Researcher: The target is bacterial pyridoxine/pyridoxamine 5'-phosphate oxidase.

Target sequence: MATDPLTLFDEWFAEARTNEPNEPEAMAVATAGADRQPSVRMLLLKAYGPEGFTFYTHEGSAKGEDLRENPQAALLFHWKSLCRQVRIEGSVERVSDAETDAYFASRARDSQLGAWASNQSQALESRATFEQRFEEAKLRFEGGNVPRPSTWGGYRVVPARIEFWTAREHRLHERRLFTREGESWTEGLLYP

Starting binder: MKKEELRKYLEEMPAAEFKAAYRAMKFDAADNPLFEPLFTGSREEVIRKLVDFFDEEDILKFFQ

Structure prediction before any mutation:
Amino acid sequence: MATDPLTLFDEWFAEARTNEPNEPEAMAVATAGADRQPSVRMLLLKAYGPEGFTFYTHEGSAKGEDLRENPQAALLFHWKSLCRQVRIEGSVERVSDAETDAYFASRARDSQLGAWASNQSQALESRATFEQRFEEAKLRFEGGNVPRPSTWGGYRVVPARIEFWTAREHRLHERRLFTREGESWTEGLLYP
Amino acid sequence: MKKEELRKYLEEMPAAEFKAAYRAMKFDAADNPLFEPLFTGSREEVIRKLVDFFDEEDILKFFQ
Repeated sequence: MATDPLTLFDEWFAEARTNEPNEPEAMAVATAGADRQPSVRMLLLKAYGPEGFTFYTHEGSAKGEDLRENPQAALLFHWKSLCRQVRIEGSVERVSDAETDAYFASRARDSQLGAWASNQSQALESRATFEQRFEEAKLRFEGGNVPRPSTWGGYRVVPARIEFWTAREHRLHERRLFTREGESWTEGLLYP
Repeated sequence: MKKEELRKYLEEMPAAEFKAAYRAMKFDAADNPLFEPLFTGSREEVIRKLVDFFDEEDILKFFQ
């Protein structure tokens, strides 16, 4: 009987929250657009469940453009304290406006204002420019709620494959691969 | 409260409570890479940066 990989992920994530010195939510996210050139960066996992693994970012970023052209991604969690990795591959869908608005509204106000202040080209030129834009956003929305910027959105990786990797003694690493088959999962073991 | 009072409040928190609140605030804010440097460094450095940059209300949302 195949084990649900999300249950295993829950267990490993709980252990990572206890043992990792840094954010256990940190994951490498790999994308590639129409040119097939891979690009990778670190992002924070914001939510997960049967529907997939969710993160939020500005759509105009390089990863947002890749995902528009090629809605596929690979995720990697590396929990060094536990000698573990989780690799997730799948299609990517957009999180609905309703869910994205709800998540944005749940954030602290300064985090919401930060989303308005973020501008790729201007932020790179100086921190003073970012701080000025942050103050401008504060004044712009003073006295009211901060709405979500139209360019800020959510992405959900819908897993087709999830691999759990564990270091073992004598270089015999264990690799447990779960492959989606409809609404269920088939588990296999891979040689290191 | 005044920034000096807020700074002392944060400096006097027990280490475990500080770490939990710090992690929660960082998780909420530091997906914006322009905020990430505010959460880097010693506890003393981080407290100074957070109090200088963020509104008291936002800090106390996490550091009650």

Modeller: All structures and binding changes discussed here are computational predictions, not experimental observations.

Researcher: The first trial is R23W, in the binder's second helix. What happens?

Modeller: It is predicted to bind worse. Arg23 only grazes target Arg17 and Pro24. Tryptophan lies against target Asn22 and Glu23, but binder Lys26 loses its packing against Glu23, so the ring may be displacing a useful neighbour. The starting binder remains the template on which mutations are made.

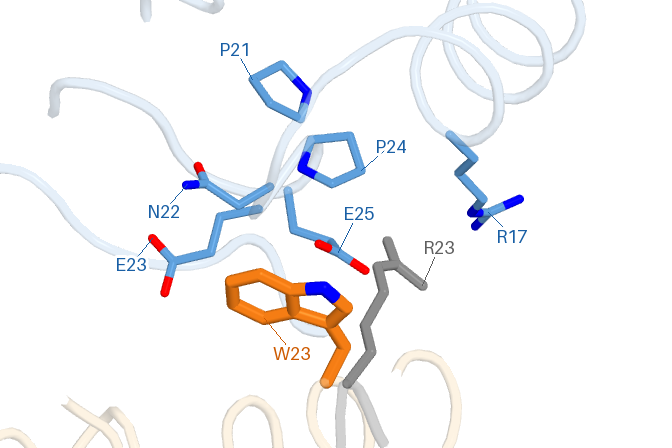
R23W near target Asn22 and Glu23, with the old side chain gray, the new one orange and target residues blue. Throughout, dashed lines are the polar contacts of just the one model drawn; only those that persist from model to model count as bonds in the text.

Researcher: What about F27H+L34F, in that helix and the following loop?

Modeller: The pair is expected to enhance affinity and becomes the template. His27 keeps the contacts with target Glu25 and Lys46, adding a hydrogen bond to Glu25 that a phenylalanine ring cannot make. Phe34 retains target Arg127 and Phe130 and also reaches Leu124. Either mutation, or both, could be responsible.

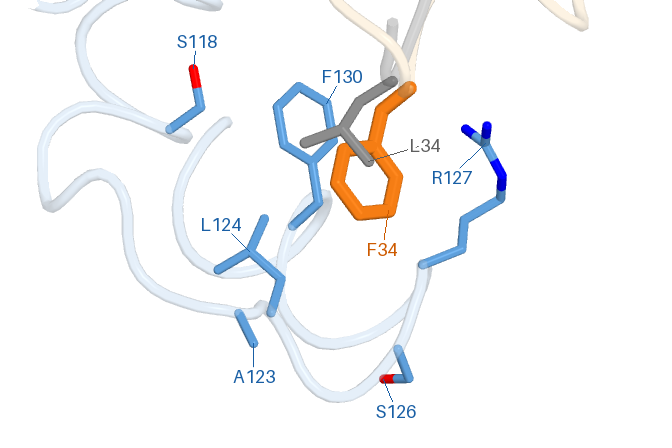
L34F among target Leu124, Arg127 and Phe130.

Researcher: And A29F, in the second helix?

Modeller: That is expected to reduce affinity. Alanine hardly meets the target, whereas phenylalanine contacts its Ala108, Asp110 and Ser111. However, binder Asp28 and Asp55 lose hydrogen bonds to Ser111 and Asp110 respectively, which may outweigh the added packing.

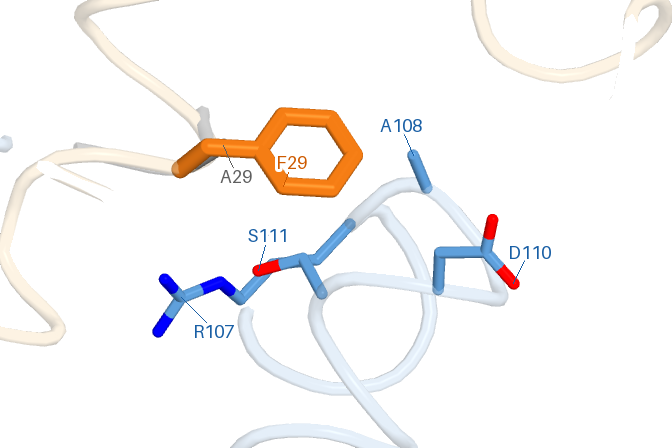
A29F beside target Ala108, Asp110 and Ser111.

Researcher: How does A29G+D58E fare, changing the fifth helix too?

Modeller: It is predicted to bind far worse. Gly29, like alanine, makes little contact. Glu58 stays near the negative target Asp110, while its hydrogen bond moves from that residue's backbone to Arg109's. Binder Asp55 also loses its bond to Asp110. Glycine may loosen the helix as well, but the effects cannot be separated.

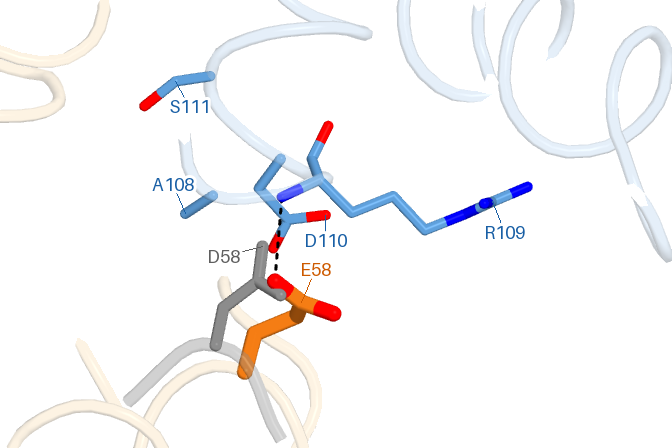
D58E beside target Arg109 and Asp110.

Researcher: What does D28E do in the second helix?

Modeller: The variant is predicted to bind worse. Glutamate preserves aspartate's hydrogen bonds to target Arg107, Ala108 and Ser111 and even adds packing, so the contacts do not explain the loss.

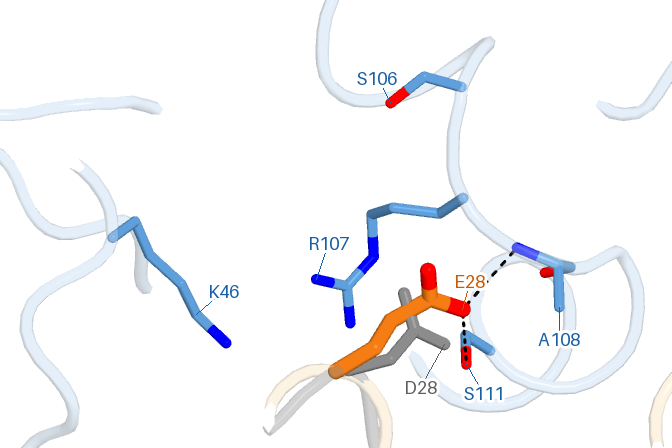
D28E with target Arg107, Ala108 and Ser111.

Researcher: Next is F34W+F54H, both in loops.

Modeller: This is expected to reduce affinity sharply, and no reliable bound structure emerges. In the template, Phe34 rests against target Leu124, Arg127 and Phe130, and Phe54 against target Asp110. Tryptophan could be too bulky or histidine too polar, but neither explanation can be checked.

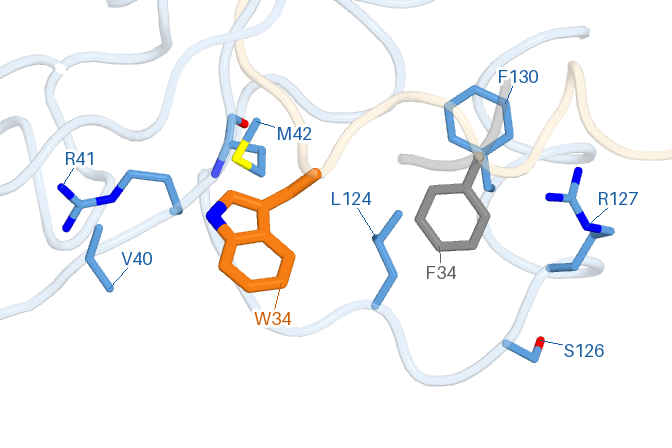
F34W overlaid on the template's pose, near target Leu124, Arg127 and Phe130.

Researcher: What about D28Y+D58E?

Modeller: It is predicted to bind much worse, with its placement on the target uncertain. The mutations replace Asp28, which bonds to target Arg107, Ala108 and Ser111, and Asp58, which bonds to the backbone of target Asp110. Larger residues may fit this stretch poorly, though neither mutation is tested alone.

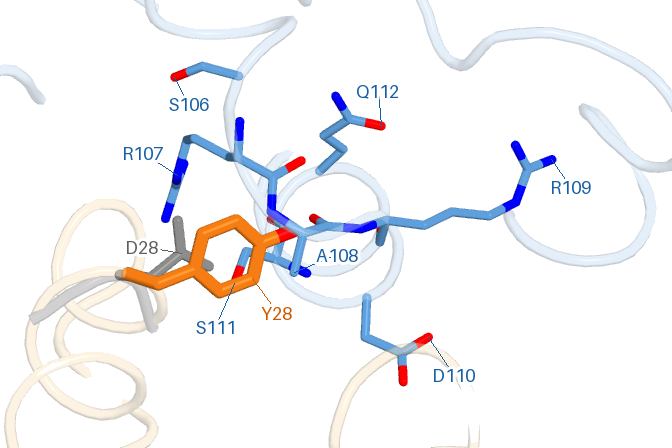
D28Y overlaid on the template's pose, beside target Arg107, Ala108 and Ser111.

Researcher: And Y22N+K61W, in the second and fifth helices?

Modeller: Together they are expected to reduce affinity greatly. Tyr22 only brushes target Glu23 in the template, while Lys61 leans on target Ala108. The variant cannot be positioned with confidence, so the cause stays open.

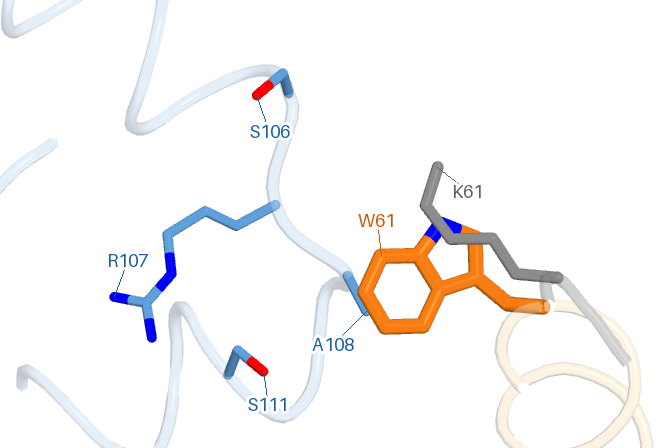
K61W overlaid on the template's pose, near target Ser106 and Ala108.

Researcher: How does F35L, in the third helix, compare?

Modeller: Leucine is expected to reduce affinity. Phe35 spans target Asp110, Gly114, Phe130 and Phe134, whereas Leu35 reaches only Phe130. Both are hydrophobic, so this patch seems to need the breadth of the aromatic ring.

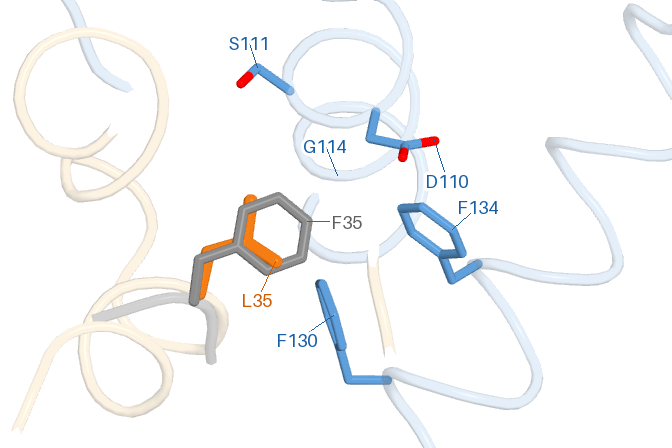
F35L facing target Gly114, Phe130 and Phe134.

Researcher: What of F53L+D55N, in the fourth helix and the loop after it?

Modeller: That combination is predicted to bind worse. Leu53 keeps contact with target Phe134 but loses Glu131. Asn55 retains the backbone hydrogen bond to target Asp110 but, being neutral, gives up the salt bridge to Lys138. This trial alone cannot say which loss matters.

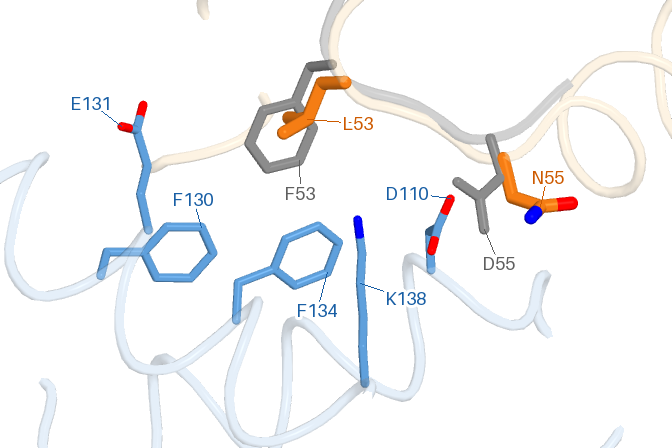
F53L+D55N with target Asp110, Glu131, Phe134 and Lys138.

Researcher: Back in the third helix, what does F35N do?

Modeller: It is predicted to bind far worse. Small, polar asparagine makes no lasting contact where phenylalanine covers target Phe130 and Phe134. The binder shifts, its Asp31 loses the salt bridge to target Lys46, and its Asn32 lets go of target Gly114 and Phe130. This suggests that Phe35 anchors the surrounding interface.

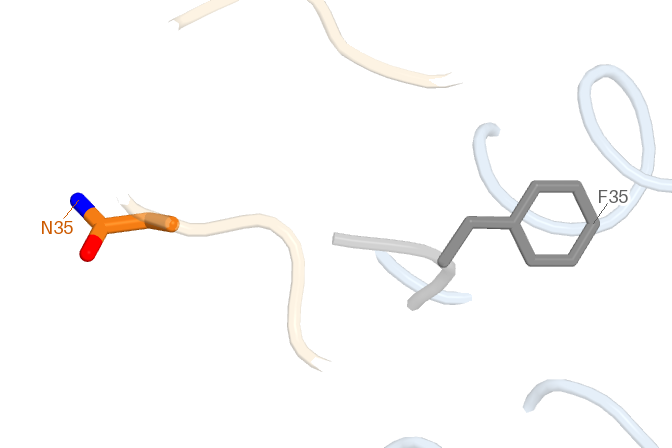
F35N, with the template overlaid on the variant's pose.

Researcher: And F53W?

Modeller: Predicted affinity is about the same, so the template stays. Tryptophan keeps target Phe134 and trades Glu131 for Phe130, apparently an even exchange along this aromatic surface.

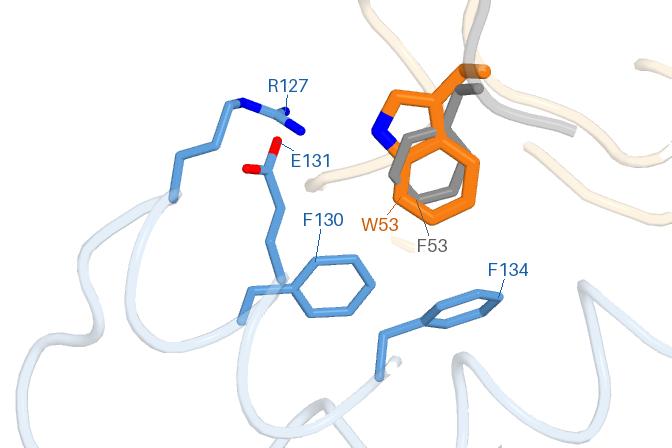
F53W against target Phe130, Glu131 and Phe134.

Researcher: What happens with D28E+F35V?

Modeller: The pair is expected to reduce affinity severely, leaving no dependable pose. D28E is already unfavorable alone, and valine is probably too small to replace Phe35 against target Phe130 and Phe134. How much each contributes is unknown.

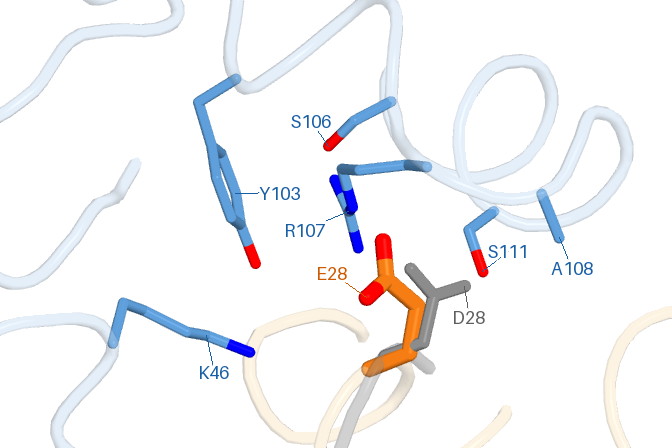
D28E overlaid on the template's pose, near target Arg107, Ala108 and Ser111.

Researcher: How about D31F, in the loop after the second helix?

Modeller: It is predicted to bind much worse. Asp31 forms a salt bridge with target Lys46. Phenylalanine instead nestles against target Lys46, Tyr56, Arg107 and Trp152. It touches more, but plausibly covers positive groups without offering a compensating charge.

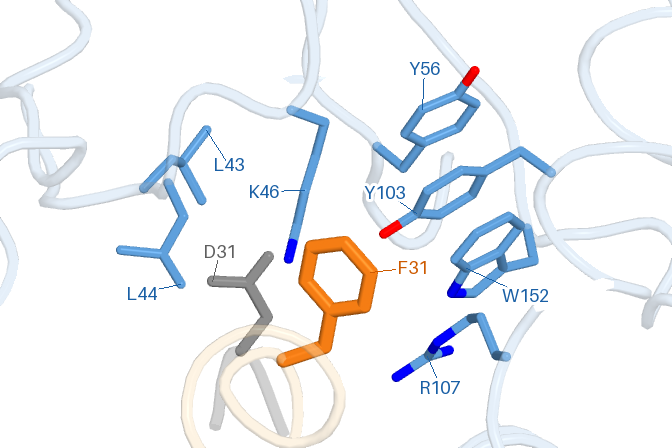
D31F among target Lys46, Tyr56, Arg107 and Trp152.

Researcher: And D31S at the same position?

Modeller: Serine is expected to reduce affinity too, though less than phenylalanine. A hydrogen bond to target Lys46 replaces the salt bridge. The order suggests that this lysine prefers a negative partner, with a neutral polar one only a partial substitute.

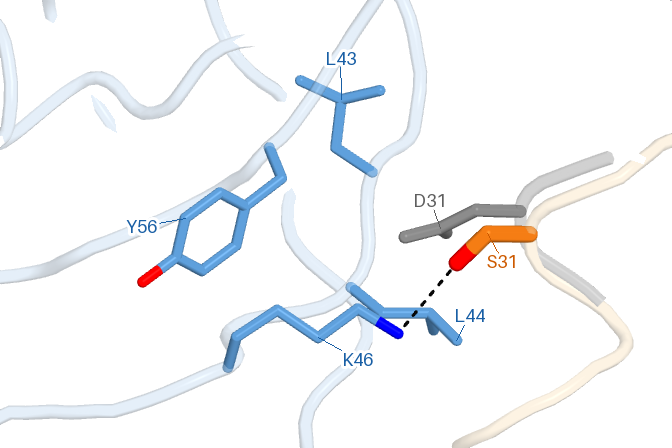
D31S near target Leu44 and Lys46.

Researcher: What does D58S do in the fifth helix?

Modeller: It is predicted to bind better and is carried into the template. Asp58 holds a negative charge close to target Asp110. Serine keeps the hydrogen bond to that residue's backbone and adds one to its side chain. Binder Asp28 also gains a salt bridge to target Arg107. Replacing repulsion with a hydrogen bond probably outweighs the lost packing against target Ala108 and Arg109.

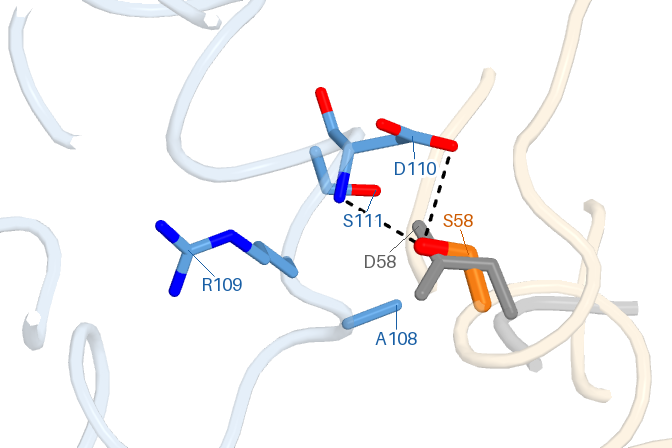
D58S beside target Arg109 and Asp110.

Researcher: What about K26R+A29M, both in the second helix?

Modeller: Affinity is expected to be essentially unchanged, and neither is kept. Arginine preserves lysine's salt bridge to target Glu23. Methionine adds contact with target Ala108, Asp110 and Ser111, while target Arg107 switches its salt bridge from binder Asp28 to Asp31. As with A29F, more contact here brings no evident gain.

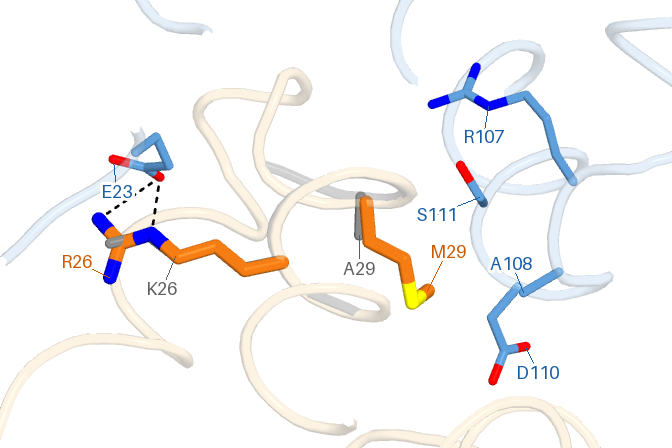
K26R+A29M with target Glu23, Ala108, Asp110 and Ser111.

Researcher: And D55G, in the loop before the fifth helix?

Modeller: It is predicted to bind about equally well, so the template stands. Glycine keeps the backbone hydrogen bond to target Asp110. Both the attraction to target Lys138 and the repulsion from Asp110 disappear, and these may cancel.

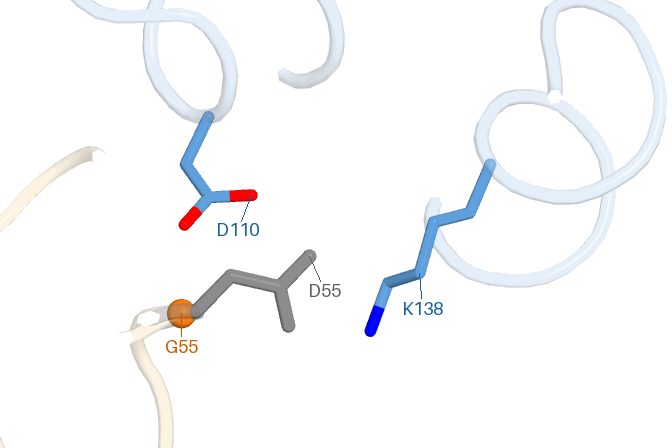
D55G with target Asp110 and Lys138.

Researcher: Which design comes out best overall?

Modeller: The one carrying F27H+L34F+D58S, which is predicted to bind far better than the starting binder.

Final binder: MKKEELRKYLEEMPAAEFKAAYRAMKHDAADNPFFEPLFTGSREEVIRKLVDFFDEESILKFFQ

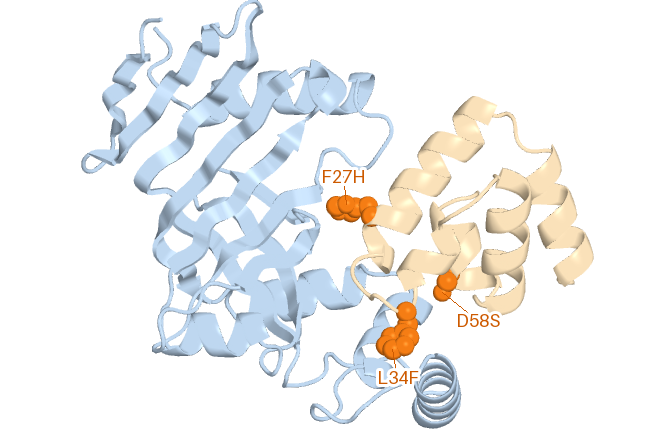
The final complex, with the target pale blue, the binder pale orange and side chains that differ from the start as orange spheres.

Researcher: So what does this target want from a binder?

Modeller: The predictions favor aromatic side chains against the target's Phe130 and Phe134. Binder Phe35 is the clearest anchor, with Phe34 alongside and either phenylalanine or tryptophan at position 53. Near target Glu25 and Lys46, they favor a negative charge at binder position 31 and a hydrogen-bonding histidine at 27, although His27 and Phe34 are supported only as a pair.

Along target Arg107 to Ser111, short polar residues are favored: aspartate at binder position 28, and neutral serine at 58, facing target Asp110. Binder position 55 seems to contribute mainly through its backbone.

The predictions argue against shrinking Phe35, removing the charge of Asp31, lengthening Asp28, placing an acid at 58 or putting phenylalanine at 29. Extra packing appears to be a poor trade when it costs a well-placed hydrogen bond or salt bridge.